How does a small helical protein hold on to a surface where greasy side chains are interleaved with polar and charged ones? It has to shield the hydrocarbon from water without stranding a charge or a hydrogen-bonding group. That is our problem with the bacterial transcriptional activatory protein BadR.

Here is the target: MMAKKRVATDNAADAKMELANRLFFRLYQCANMLHKTGTRAVEAEGLTTQQWAVLGALSRPTVANGMSVGDLARYLMVSRQNLTGLIGRMERDGHVAVVPDERDRRSRLVTMTKSGRHVWEVLAQPKIRAYYGEVLGDFSINDVTHTLHYLLKILDNMKRLDDGAAGETAATDLE

And here is our starting minibinder, 70 residues long: MDLAEFLEAVRESRGEEALEQVIEAFNYLTDHPRFFGRVHDAFVSGNWAEMYRLLREAYRRYREEVRRAQ

The two are predicted to dock like this:
Amino acid sequence: MMAKKRVATDNAADAKMELANRLFFRLYQCANMLHKTGTRAVEAEGLTTQQWAVLGALSRPTVANGMSVGDLARYLMVSRQNLTGLIGRMERDGHVAVVPDERDRRSRLVTMTKSGRHVWEVLAQPKIRAYYGEVLGDFSINDVTHTLHYLLKILDNMKRLDDGAAGETAATDLE
Amino acid sequence: MDLAEFLEAVRESRGEEALEQVIEAFNYLTDHPRFFGRVHDAFVSGNWAEMYRLLREAYRRYREEVRRAQ
Repeated sequence: MMAKKRVATDNAADAKMELANRLFFRLYQCANMLHKTGTRAVEAEGLTTQQWAVLGALSRPTVANGMSVGDLARYLMVSRQNLTGLIGRMERDGHVAVVPDERDRRSRLVTMTKSGRHVWEVLAQPKIRAYYGEVLGDFSINDVTHTLHYLLKILDNMKRLDDGAAGETAATDLE
Repeated sequence: MDLAEFLEAVRESRGEEALEQVIEAFNYLTDHPRFFGRVHDAFVSGNWAEMYRLLREAYRRYREEVRRAQ
């Protein structure tokens, strides 16, 4: 009986590894499909899911005066290089502006323009809500809450892993 | 009880403003995964009194974050 119980414990650990493989592969697929189908949902408004993410970040009530490119890249968890190119395109399209930070004149803030705010709040929001209804129509509020919590837990773990590596580099960046 | 029933109970016993504040507290939770974990533990255990207490605290912290951003 004890050997059978111990074997069950080892098998649970192996099963967790098998499920982890499937979980991370499906996460990869979900990200690709969000980009594909989410962009389709908002393309009439001139947006991609990347631009949707930028406008969403800037629209938060905790963002009164815009965000620096660095803070925005950290929040979106994308490379600064990729974000700089994206911001350039959004600025050309009139969605955002890059302005001096009055609190720290060495810094620049990405802000929504009036046109960008109109696109985001008036034009895109109905399309985004409809998209959520298509994808999550058979989810209960419980299902959404569980999924969101578990994704945030995974993301926080990944962020700590990344911060550990970045911390080692950043600790030697003082010049 | 599920989350929809919990939210309705908040509205019925504490009013619309309390419900709106509980919903708005999720803005804090989405940026604070460990706090969300505590709310989720209360949720899965059916400890609705603790869940409400945690959501009230999350709302207070969220409003402070918004105020500091002003």

Every structure and binding change here is predicted by computer, with nothing measured at the bench. Each variant makes substitutions in the best binder so far, which we call the baseline.

## Variant 1: F36V+F43I

We begin on the binder's third helix. F36 lies against target T145, L148, H149 and L152, and F43 against target N142, T145 and H146. Relative to the baseline, F36V+F43I is predicted to bind far worse.

No reliable bound arrangement emerges. Smaller, beta-branched side chains may fail to cover what the rings cover, though we cannot apportion the blame.

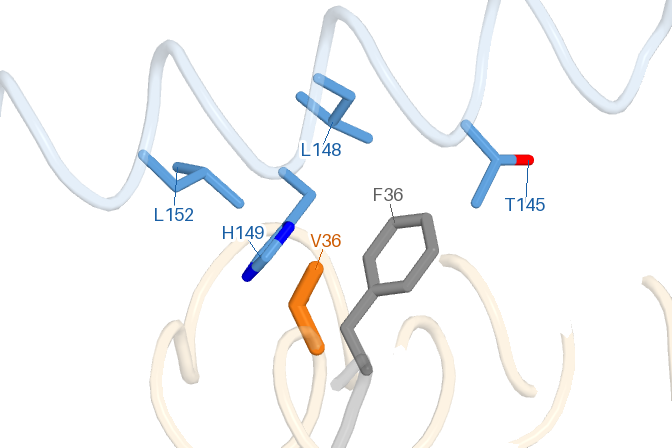
F36V, with the old side chain in gray, the new one in orange, and target T145, L148, H149 and L152 in blue. In every panel, a dashed line is a polar contact in that particular model; the text follows the consensus of the predictions, so the two can differ.

## Variant 2: F26Y+F36L+A69L

F36 changes again, alongside F26, which has no regular partner, and A69, which meets target T62 from helix 4. All told, this variant is predicted to bind far more weakly.

Its placement is uncertain. Leucine is hydrophobic and comfortable in a helix, so if position 36 is responsible, those qualities alone are insufficient.

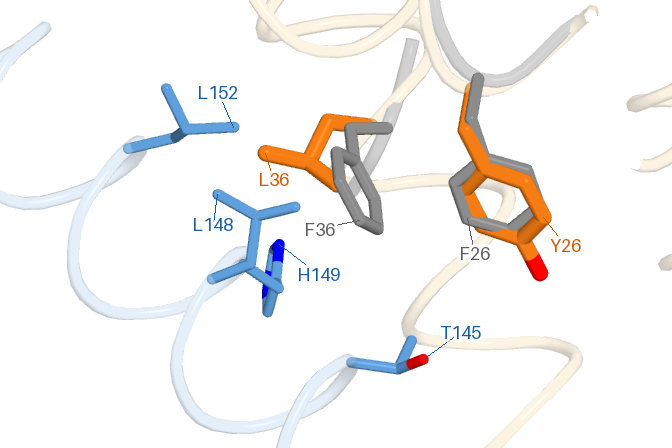
F36L and F26Y, laid onto the earlier design's pose, with target T145, L148, H149 and L152.

## Variant 3: L3Y+A4D+V66K

On helix 1, L3 nestles against target I141 and T145 and makes a backbone hydrogen bond to target N142. A4 grazes that patch, while V66 rests on target P61. The predicted consequence is greatly weakened binding.

We have no trustworthy pose to inspect, but polar and charged groups may be poor replacements where hydrocarbon meets hydrocarbon.

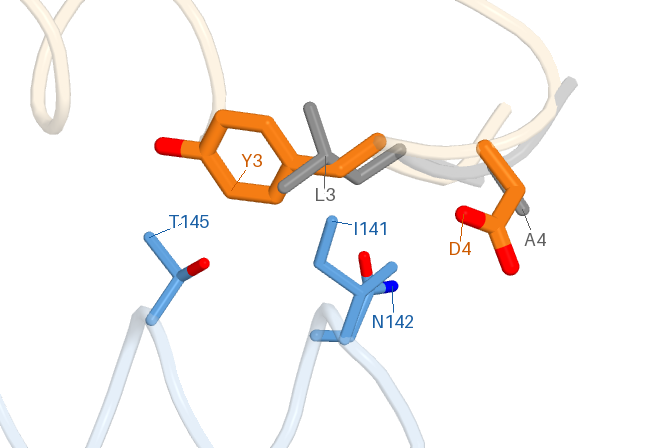
L3Y and A4D, with target I141, N142 and T145.

## Variant 4: F26M+Y28W+S45A

F26 and Y28 on helix 2 and S45 on helix 3 all lack a lasting target contact. F26M+Y28W+S45A is predicted to be an improvement, and becomes our baseline.

W28 now reaches target L174, plausibly thanks to its larger ring system. Binder D31 gains a hydrogen bond and packing with target Y75, and binder R34 a salt bridge to target D156, while contacts with target Y150 and T62 lapse. Any of the substitutions could contribute.

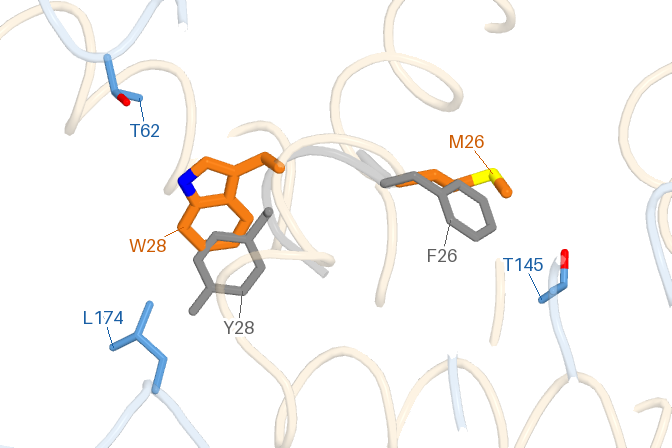
Y28W and F26M, with target T62, T145 and L174.

## Variant 5: F35S+F43M

Back on helix 3, F35 brushes target L174, and F43 covers target N142, T145 and H146. With F35S+F43M applied, predicted binding is enhanced, so we carry both forward.

S35 has no stable partner, and M43 retains only target T145. These contacts do not explain the gain.

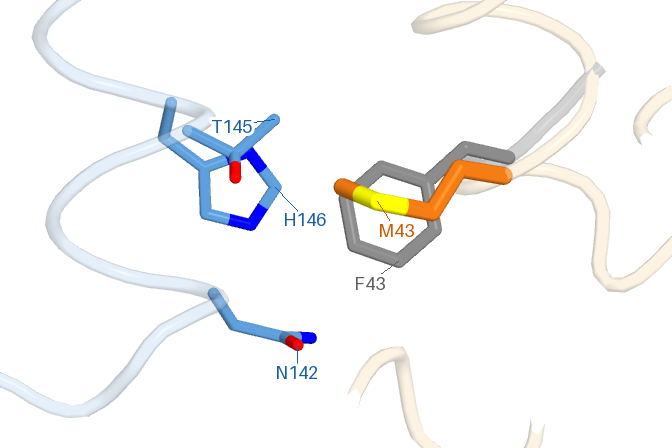
F43M, with target N142, T145 and H146.

## Variant 6: M43S+E65H+V66T+A69I

M43 sits on target T145. On helix 4, E65, V66 and A69 all meet target T62, and V66 also target P61. These substitutions leave the predicted hold far looser.

H65 and I69 stay on target T62, and I69 adds target A64, but S43 disengages and T66 only skims the loop. Trading hydrophobic surface for hydroxyl groups is a plausible cause.

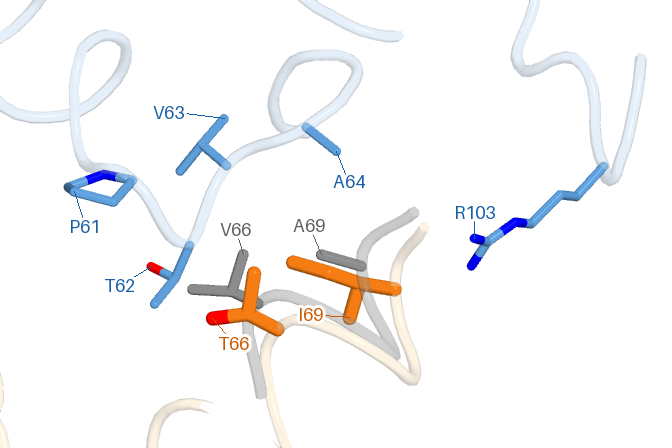
A69I and V66T, with target P61, T62, V63, A64 and R103.

## Variant 7: A4G+F6W+S35N+E64A

A4 lightly touches target I141 and N142, while F6, S35 and E64 have no consistent partners. Relative to the baseline, this variant is predicted to bind better, and we keep all its substitutions.

N35 lies against target L174 and hydrogen-bonds to its backbone, and binder T30 picks up target L152. G4 remains marginal, and W6 and A64 stay unengaged. Asparagine's amide, reaching farther than serine's hydroxyl, is a tempting explanation, but it is not tested alone.

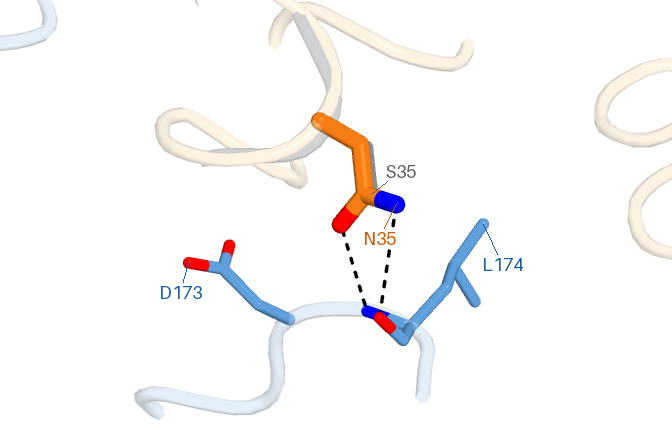
S35N, with target D173 and L174.

## Variant 8: H32D+R61K+A69N

H32, in a binder loop, hydrogen-bonds to the backbone of target T172. Both H32 and R61 touch target L174, and A69 touches target T62. All told, this variant is expected to bind much as before, and the baseline stands.

D32 and K61 let go, and binder T30 leaves target L152, while N69 hydrogen-bonds to the backbone of target T62. Either the changes offset each other, or these contacts matter little.

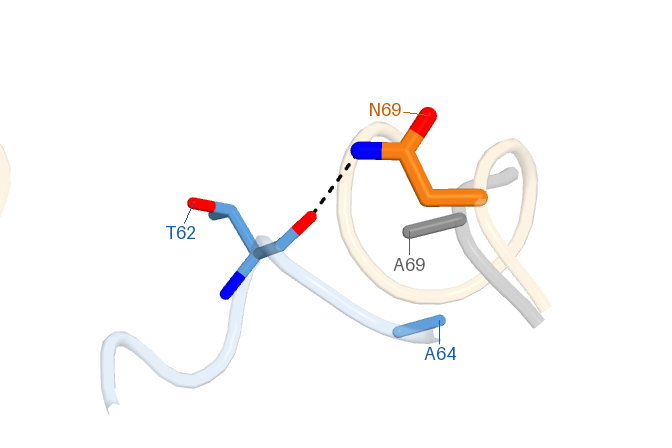
A69N, with target T62 and A64.

## Variant 9: L7F+Y62K+E65D+V66K

L7 just reaches target I141, while Y62, E65 and V66 together cover the target loop at P61 and T62. The computed consequence is sharply weakened binding.

F7 settles onto target I141, but K62, D65 and K66 all lose the loop, as does binder A69. Binder D31 also loses its packing against target Y75. Flexible, charged lysines probably make a poor seat for a proline ring.

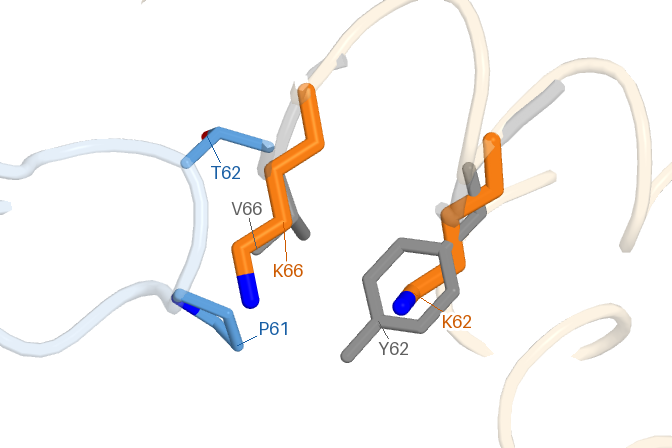
Y62K and V66K, with target P61 and T62.

## Variant 10: N35R+M43T

N35 holds the backbone of target L174, and M43 leans on target T145. N35R+M43T is expected to be a large setback.

Neither replacement keeps a regular contact, and binder T30 loses target L152. Arginine may have the wrong geometry for that hydrogen bond, and threonine may be too short to stand in for methionine.

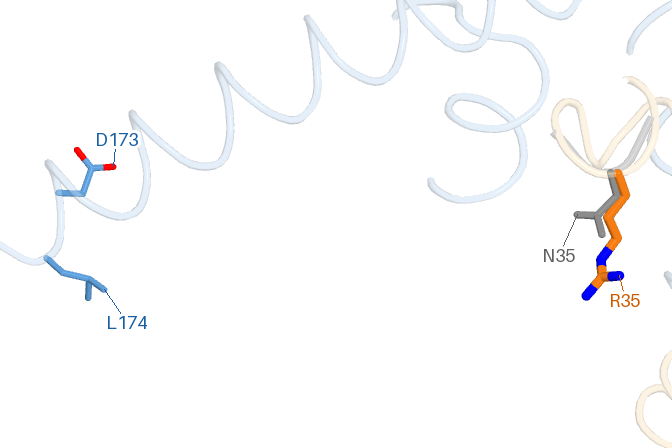
N35R, with target D173 and L174.

## Variant 11: W28Y+R61K+A64E

W28 and R61 both contact target L174, whereas binder A64 has no partner. With these substitutions applied, computed binding is maintained, and we keep the existing baseline.

Y28 and K61 still reach target L174 and E64 stays free, though binder T30 slips off target L152. Tryptophan at 28 therefore looks dispensable in this setting.

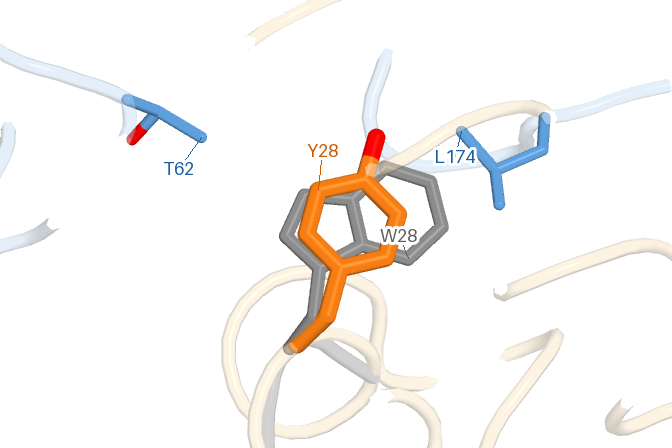
W28Y, with target T62 and L174.

## Variant 12: A9E+R14Y+R61K

A9 and R14 on helix 1 make no sustained target contact, while R61 meets target L174. This combination leaves the modelled hold about as it was, and is not adopted.

None of the new residues engages the target, suggesting that the contact from position 61 is expendable.

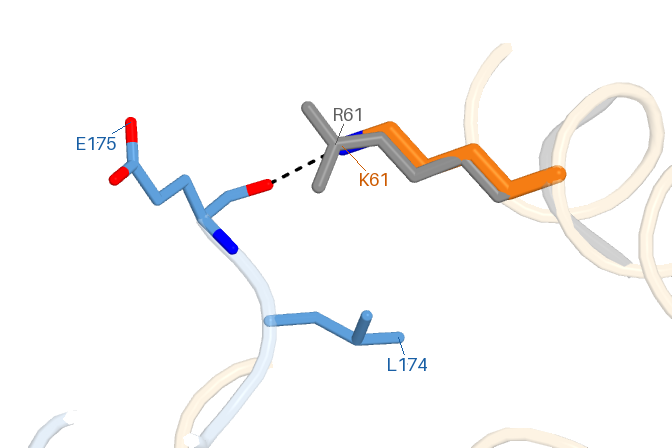
R61K, with target L174 and E175.

## Variant 13: F36A+R61Y+Q70N

F36 occupies its patch between target T145 and L152, R61 touches target L174, and the terminal Q70 grazes target A64. Relative to the baseline, this variant is predicted to bind worse.

A36 loses the patch, and neighboring binder P33 and H40 lose target L152 and T145, respectively. N70 stays peripheral. Binder Y61, N35, R38 and L54 gain contacts with the target's tail at T172 or L174, but these apparently cannot make up for the missing ring.

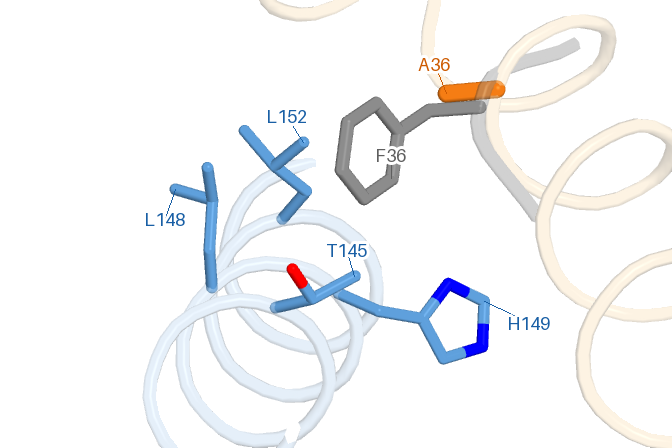
F36A, with target T145, L148, H149 and L152.

## Variant 14: V44L+E65D

V44, on helix 3, scarcely reaches target H146, and E65 rests against target T62. All told, V44L+E65D is predicted to bind more weakly.

L44 makes fuller contact with target H146, while the shorter D65 nearly loses target T62. The lost reach may be costly, or leucine may fit less well than its contact suggests.

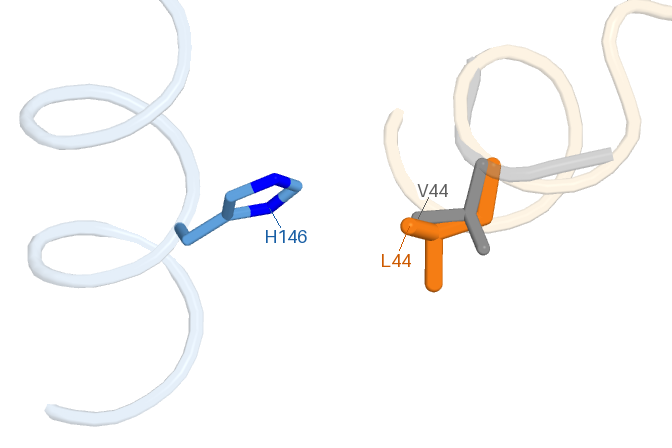
V44L, with target H146.

## Variant 15: D31S+V44L+Q70E

D31, on helix 2, forms a salt bridge with target R60 and both touches and hydrogen-bonds to target Y75. V44 and Q70 brush target H146 and A64, respectively. The expected consequence is much weaker binding.

L44 again meets target H146 and E70 remains marginal, but S31 keeps only a glancing touch on target Y75. Losing the carboxylate is the likeliest cause, since neutral serine cannot pair with arginine's charge.

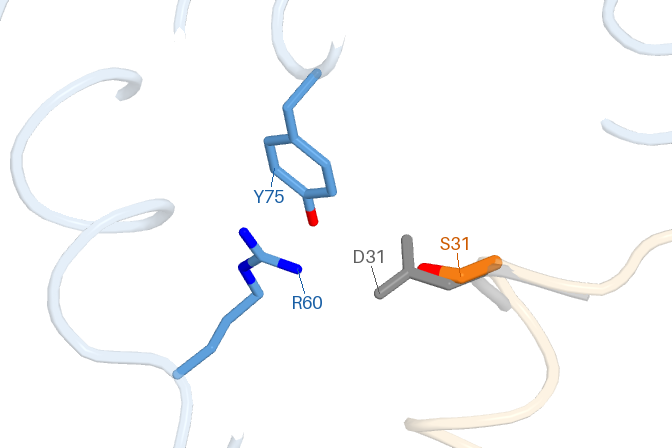
D31S, with target R60 and Y75.

## Variant 16: L29Y+F36S+V66Y

L29, on helix 2, skims target L174. F36 covers target T145, L148, H149 and L152, and V66 sits on target P61. This combination is predicted to be a major setback.

The binder cannot be placed with confidence. A small polar serine seems ill suited to replace the ring, although either tyrosine could add to the damage.

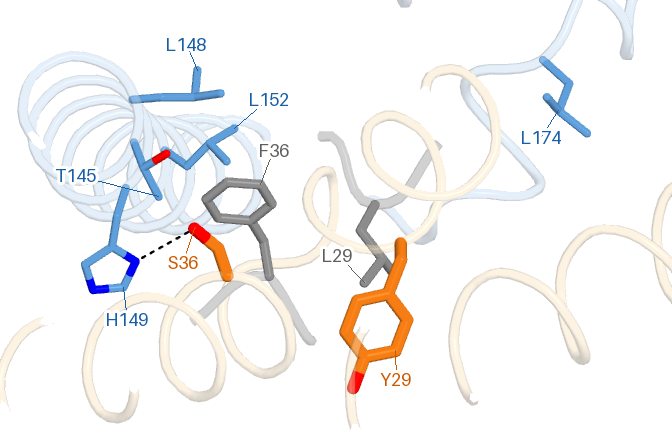
F36S and L29Y, with target T145, L148, H149, L152 and L174.

## Variant 17: N35Y+V44L+R61Y

N35 hydrogen-bonds to target L174, R61 touches that same leucine, and V44 grazes target H146. With these substitutions applied, modelled binding is reduced.

Neither tyrosine finds a lasting partner, L44 hardly meets target H146, and binder T30 loses target L152. The missing asparagine hydrogen bond may matter, but V44L appears only in losing variants, so it too is suspect.

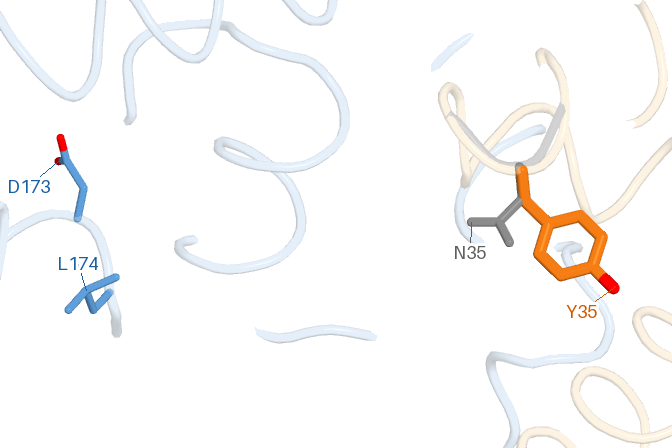
N35Y, with target D173 and L174.

## What BadR wants from a binder

The best design is variant 7, predicted to bind far better than the start and modelled with a confident interface. Altogether it carries A4G+F6W+F26M+Y28W+F35N+F43M+S45A+E64A.

Here is its sequence: MDLGEWLEAVRESRGEEALEQVIEAMNWLTDHPRNFGRVHDAMVAGNWAEMYRLLREAYRRYRAEVRRAQ

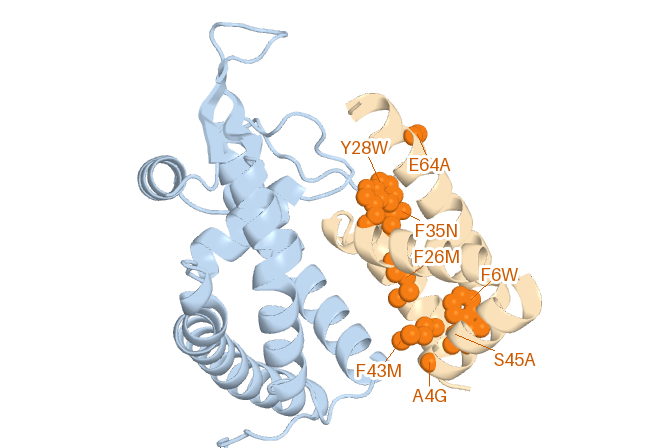
The final complex, with the target in pale blue, the binder in pale orange, and side chains that differ from the start as orange spheres.

Because the substitutions always come in groups, our lessons about single positions are inferences. Along the target helix from I141 to L152, the predictions favor hydrophobic cover from the binder: leucine at 3, phenylalanine at 36 and methionine at 43. Binder P33, R34 and H40 also line the interface, but are never varied.

Around that core, they favor binder aspartate at 31 for target R60 and Y75, and asparagine at 35 with an aromatic ring at 28 for target L174. Against the target's P61 and T62, they favor keeping binder Y62, E65 and V66. Binder positions 32, 61 and 69 look more forgiving.

The predictions argue against shrinking binder residue 36, putting serine or threonine at 43, removing the charge at 31, adding bulk at 35, or placing lysines at 62 and 66. They favor preserving these contacts over collecting new ones at the rim.